# Shaping a minibinder against a HicB-like antitoxin

The target is a bacterial HicB-like antitoxin domain-containing protein.

Target sequence: MKDSARYIKIVEWNQEDQCFVGQCPGIIGPCCHGDNETEVYDELCRIVEEWLEIAKKENKKLPPPTIGKNIAKQLTKSA

Starting minibinder: GSKSEYQVALILLPGGKIEAVLIDAPDGKQIVLKFGDTKEEAREALEKARELRERLDPEEDEYMIDFVEFVIEMLEEIIAS

All structures and binding effects here come from computation, not measurement.

## The first strand and its neighbours

Which way does affinity move with Leu10Pro, Tyr63Asp and Phe70Tyr?

Prediction: sharply downward. No reliable complex emerges. In the starting design, Leu10 makes backbone hydrogen bonds with the target's Lys9 and Val11, while Tyr63 and Phe70 rest against the target from the binder's second helix. Proline lacks a backbone NH, so disrupted strand pairing is a plausible cause.

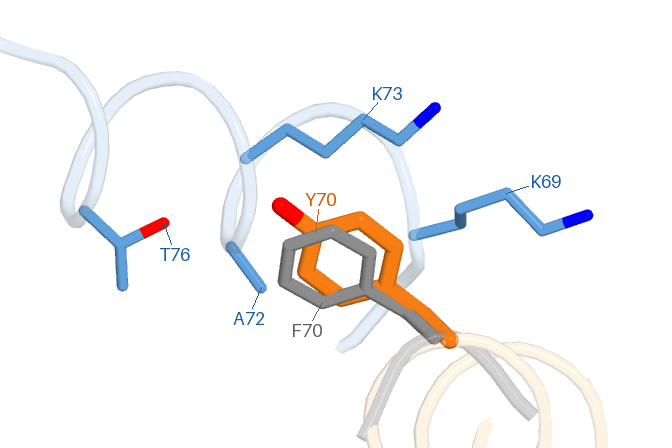
Phe70Tyr, overlaid on the earlier pose, with the old side chain gray, the new one orange and target Lys69, Ala72 and Lys73 blue. In every panel, a dashed line is a polar contact in that particular model; the text counts only contacts that most of the models share.

Would adopting Val8Ala and Glu19Lys improve binding?

Prediction: yes, an improvement, and both carry forward. Ala8 gives up side-chain contact with the target's Ile8 and Ile67 but keeps its backbone bond to Lys9. On the second strand, Lys19 forms a salt bridge with the target's Glu37, which Glu19 faced with a like charge. Turning repulsion into attraction is the likelier benefit.

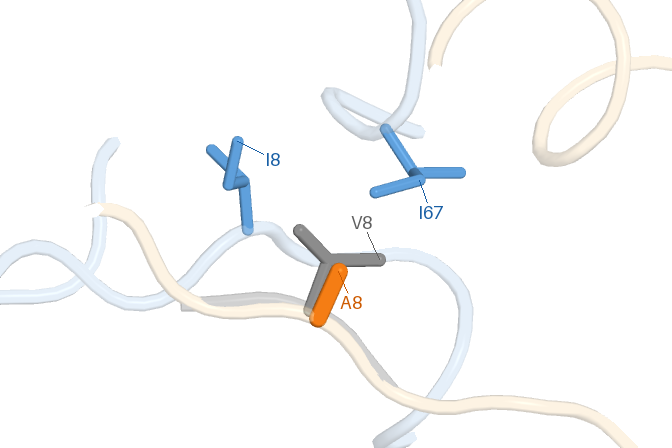
Val8Ala beside target Ile8 and Ile67.

Could Tyr6Met and Ala9Asp give the binder a tighter hold?

Prediction: no, a far looser one, with no dependable pose. Tyr6, in a loop, only grazed the target, but Ala9 nestled against its Lys9 and Tyr41. Burying a charge there may be costly.

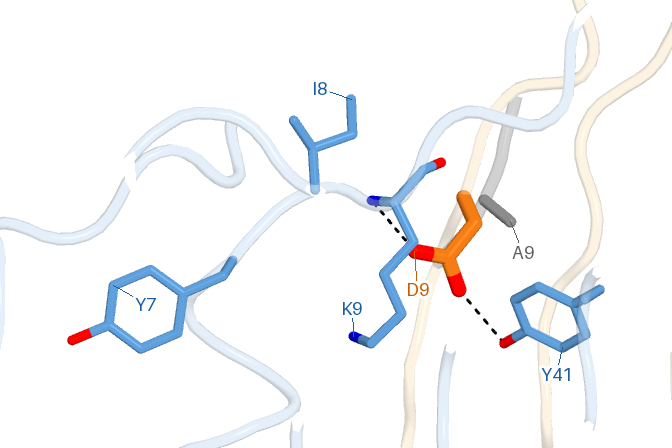
Ala9Asp near target Lys9 and Tyr41.

Where does affinity go with Ala8Ser and Ala9Val?

Prediction: steeply down. Val9 reaches more of the target's strand, yet Ser8 loses the backbone bond to the target's Lys9, and contacts fade elsewhere. The bulkier valine may push the strands out of alignment.

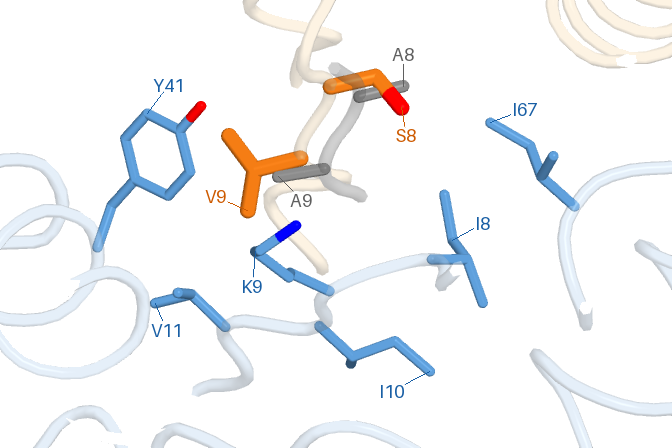
Ala8Ser and Ala9Val near target Ile8, Lys9, Val11 and Tyr41.

## The second strand and the target's helices

Would a variant with Ala20Lys, Glu54Lys and Asp57Lys outdo the best design so far?

Prediction: yes, a step forward, and all three stay. Ala20 made no lasting contact, whereas Lys20 joins Lys19 in pairing with the target's Glu37. That salt bridge probably helps. Positions 54 and 57 remain clear of the target, though an indirect contribution is possible.

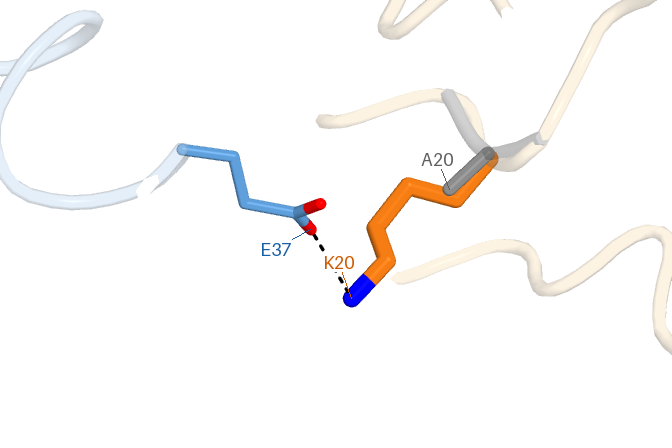
Ala20Lys beside target Glu37.

Could Gly16Val and Phe70Tyr tighten the grip?

Prediction: no, it loosens. Val16 meets the target's Leu75, which glycine only brushed. But where Phe70 lay against the target's Lys69, Ala72 and Lys73, tyrosine scarcely reaches Ala72. The new contact apparently fails to offset losses here and along the first strand.

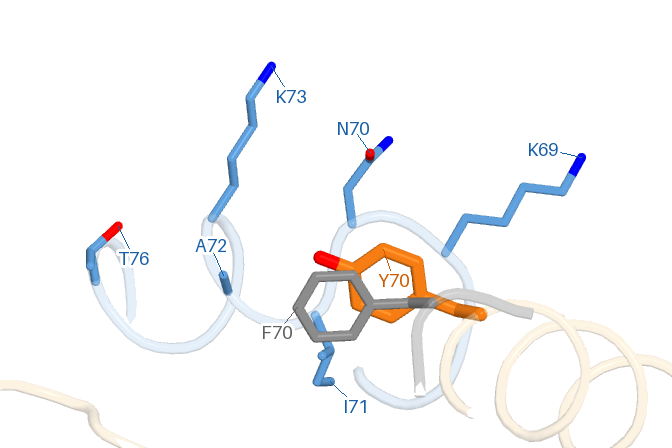
Phe70Tyr near target Lys69, Ala72 and Lys73.

In which direction do Leu12Val and Lys20Glu shift affinity?

Prediction: downward. Val12 preserves the backbone pairing but no longer reaches the target's Ile10. Glu20 replaces a salt bridge with a negative charge beside the target's Glu37, which likely repels it.

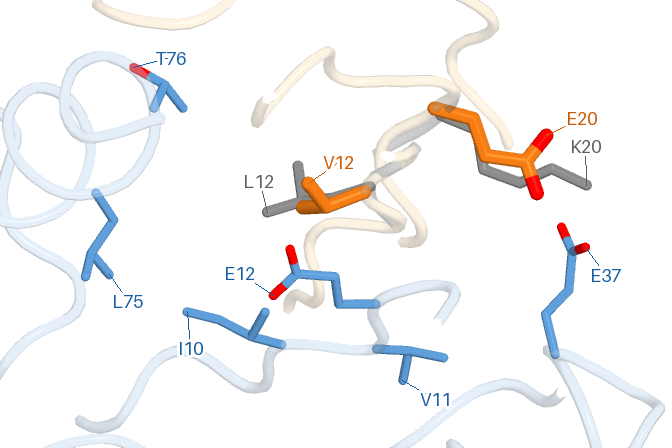
Leu12Val and Lys20Glu with target Ile10, Glu12 and Glu37.

## The N-terminal loop and the target's Tyr41

Would switching to Gln7Lys, Ala8Glu and Leu13Phe be an upgrade?

Prediction: no, a major setback. Lys7 trades hydrogen bonds with the target's Ser4, Lys9 and Tyr41 for a salt bridge to Glu49, while position 13 stays peripheral. The binder shifts, and Glu8 and Leu12 both lose backbone bonds, suggesting that strand pairing outweighs the new charge pair.

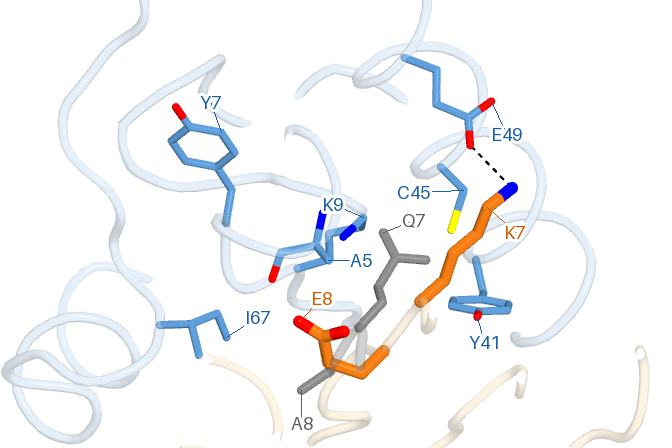
Gln7Lys and Ala8Glu near target Lys9, Tyr41 and Glu49.

Might Lys3Glu and Asp24Asn secure a firmer hold?

Prediction: no, a much weaker one. Glu3 abandons the target's Met1. Asn24 still touches the target's Tyr41 but lacks aspartate's hydrogen bond, perhaps because a neutral amide is a poorer acceptor. Gln7 also loses its bond to that tyrosine.

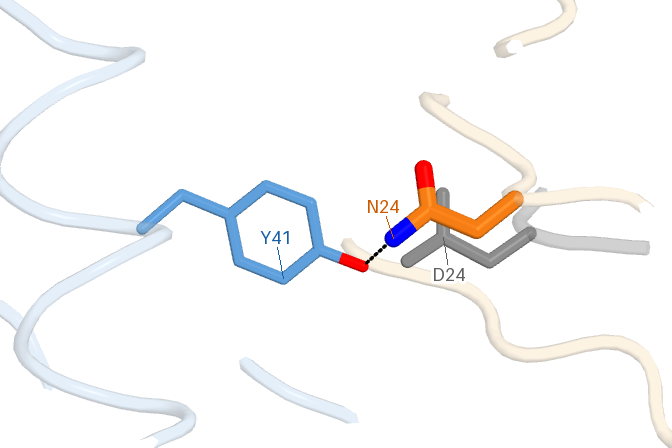
Asp24Asn beside target Tyr41.

## The paired strands and the helix beside them

How does affinity respond to Ala9Val and Phe67Ser?

Prediction: it falls a long way. Val9 keeps alanine's partners. The binder's Phe67 spanned the target's Ile8, Ile67, Gly68 and Ala72; serine bonds to the Gly68 backbone but leaves Ile8 and Ala72. Lost hydrophobic cover is a reasonable explanation, though Val9 has now featured in both this drop and an earlier one.

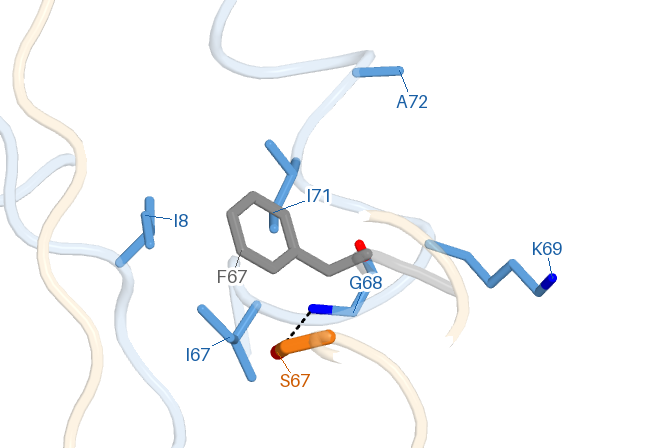
Phe67Ser among target Ile8, Ile67, Gly68 and Ala72.

Would Leu10Pro, Leu12Pro and Lys19Arg improve on the best design so far?

Prediction: no, a severe setback, without a credible bound structure. Arginine retains the charge suited to the target's Glu37, so suspicion falls on the prolines. Both replace residues whose backbones bond to the target's strand, between Lys9 and Trp13.

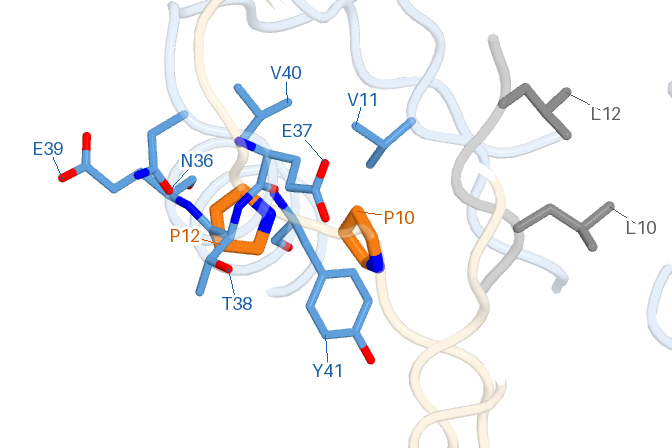
Leu10Pro and Leu12Pro, overlaid on the earlier pose, with target Val11, Glu37 and Tyr41.

Could Gln7Gly and Ile11Asn strengthen the hold?

Prediction: no, it slackens greatly. Gly7 sheds glutamine's hydrogen bonds. Asn11 bonds to the target's Glu37 but gives up isoleucine's contact with Val11, and the strand's attachment to the target's Trp13 is lost. A polar residue may be a poor anchor here.

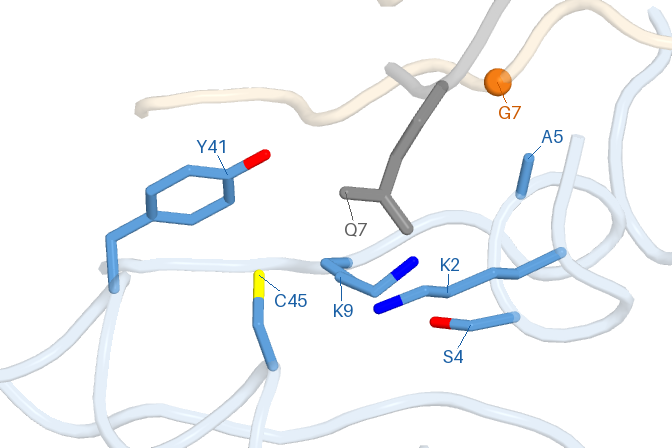
Gln7Gly near target Ser4, Ala5, Lys9 and Tyr41.

Which way do Lys20His and Phe67Asp take affinity?

Prediction: far downward. His20 offers the target's Glu37 a hydrogen bond in place of a salt bridge. Asp67 finds the backbone of the target's Gly68 and Asn70 but leaves Ile8, Ile67 and Ala72. As with serine, polar bonds seem a poor exchange for the aromatic ring.

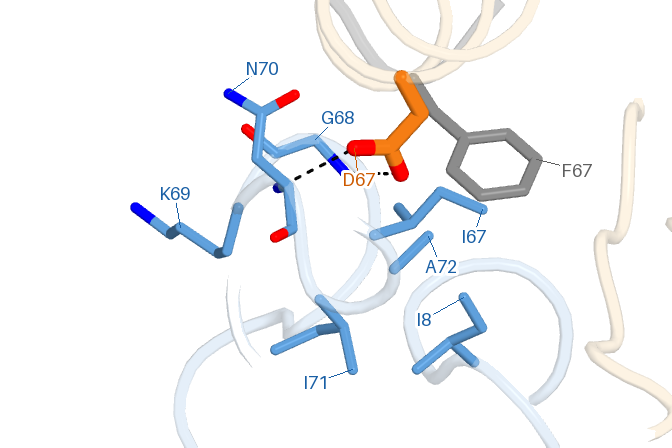
Phe67Asp near target Ile8, Ile67, Gly68 and Asn70.

## Side chains flanking the paired strands

Would trading up to Tyr6Ala and Leu22Thr pay off, or would it cost binding?

Prediction: a large setback. Position 6 only skims the target's Ala5 either way. Leu22 leaned on the target's Tyr41, which the shorter threonine no longer holds, making that lost contact the more visible explanation.

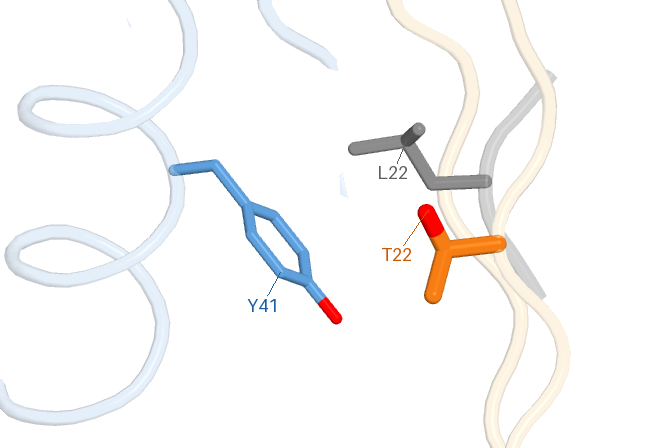
Leu22Thr beside target Tyr41.

Could Gly16Gln and Phe70Tyr make the binder cling more tightly?

Prediction: no, the hold stays similar, and neither is kept. Gln16 touches the target's Leu75, while Tyr70 leaves phenylalanine's partners for Ile71. This differs from the earlier Gly16Val variant only at position 16, so glutamine appears better tolerated there, and Tyr70 need not be harmful overall.

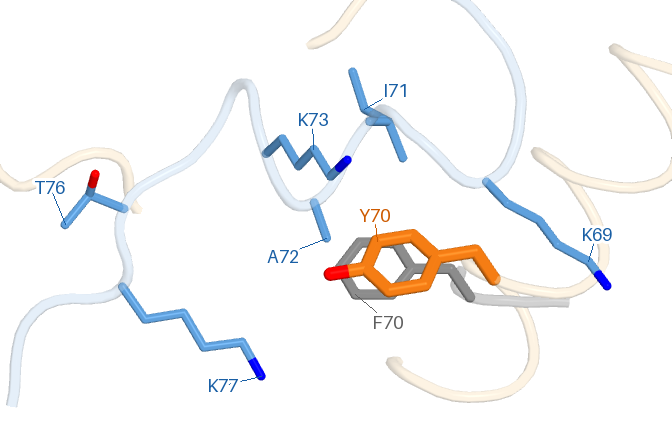
Phe70Tyr near target Lys69, Ile71, Ala72 and Lys73.

What happens to affinity with Leu10Tyr, Ile11Ala and Asp66His?

Prediction: it drops heavily. The binder shifts, and Tyr10 keeps its backbone bonds but exchanges the target's Ile10 and Ala72 for Ile71. Ala11 hardly reaches the target's Val11, and His66 forfeits aspartate's salt bridge with Lys69. Any of these could contribute.

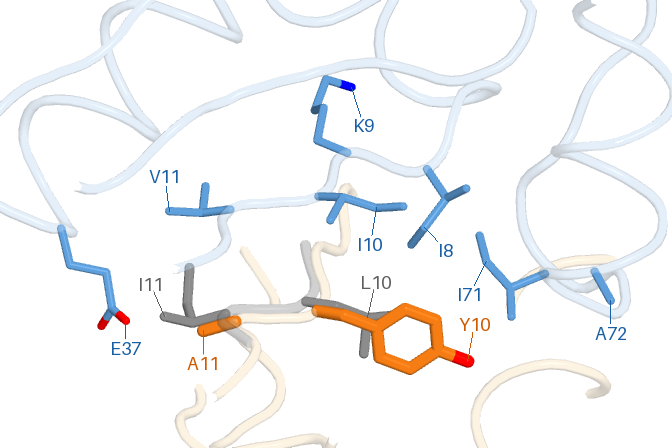
Leu10Tyr and Ile11Ala near target Ile10, Val11, Ile71 and Ala72.

Would Gln7Pro and Leu22Phe make a better binder than the best design so far?

Prediction: yes, an improvement, and both are retained. Phe22 lies against the target's Glu37 as well as Tyr41, and its broader surface may explain the gain. Pro7 keeps only the contact with the target's Ala5, while Glu5 picks up a bond to the target's Lys2 backbone. Glutamine's hydrogen bonds are evidently dispensable in this combination.

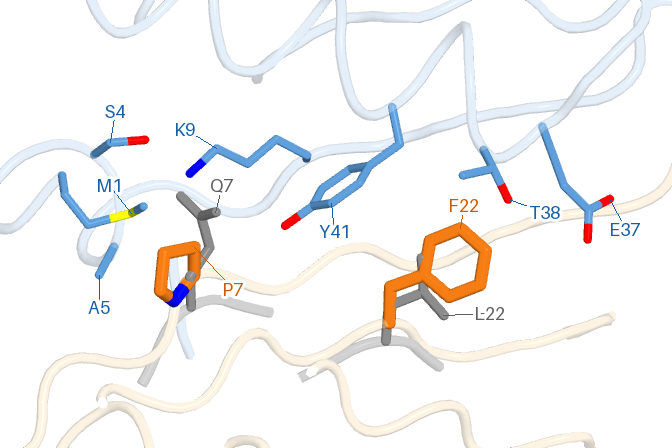
Gln7Pro and Leu22Phe with target Ala5, Glu37 and Tyr41.

Could Lys19Asn and Asp24Phe tighten the hold?

Prediction: no, it becomes far looser. Asn19 loses the salt bridge to the target's Glu37. Phe24 touches the target's Tyr41 but cannot hydrogen-bond to its hydroxyl. Both polar links vanish together, so their separate costs are unknown.

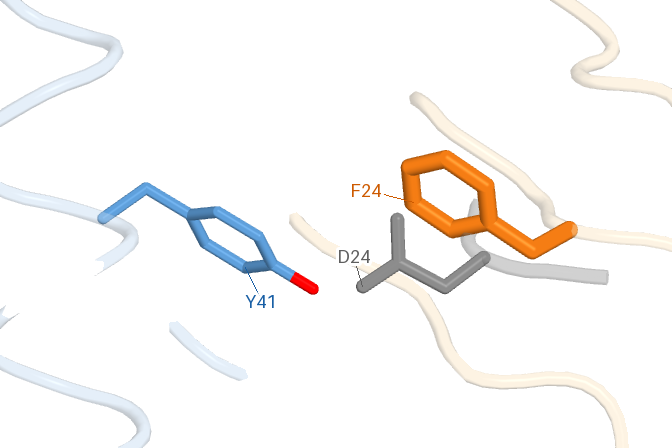
Asp24Phe beside target Tyr41.

## The whole interface

The best design overall carries Gln7Pro, Val8Ala, Glu19Lys, Ala20Lys, Leu22Phe, Glu54Lys and Asp57Lys. It is predicted to bind far better than the starting design, with a confidently modelled interface.

Final minibinder: GSKSEYPAALILLPGGKIKKVFIDAPDGKQIVLKFGDTKEEAREALEKARELRKRLKPEEDEYMIDFVEFVIEMLEEIIAS

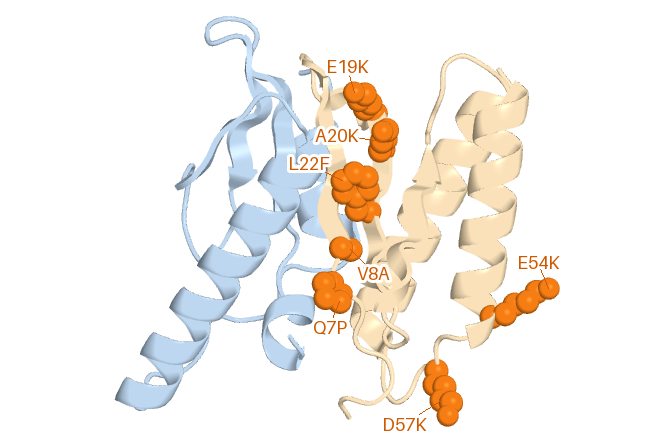
The final complex, with the target pale blue, the binder pale orange and side chains that differ from the start as orange spheres.

## What this target wants

The predictions favor a binder strand that pairs with the target's Lys9, Val11 and Trp13 through the backbones of positions 8, 10 and 12. Its side chains fare best as small alanines at 8 and 9, followed by aliphatic Leu10, Ile11 and Leu12.

On the second strand, they favor lysines at 19 and 20 facing the target's Glu37, with an aromatic ring at 22 and aspartate at 24 meeting its Tyr41. On the helix, they favor Phe67 over the hydrophobic patch around the target's Ile8 and Ile67, Asp66 opposite its Lys69, and an aromatic residue at 70.

Since substitutions came in groups, these individual preferences are inferences. The models argue against proline in the paired strand, although it fits at loop position 7. They also disfavor negative charge beside the target's Glu37, larger residues at binder position 9, and polar replacements for the hydrophobic side chains at 11, 22 and 67.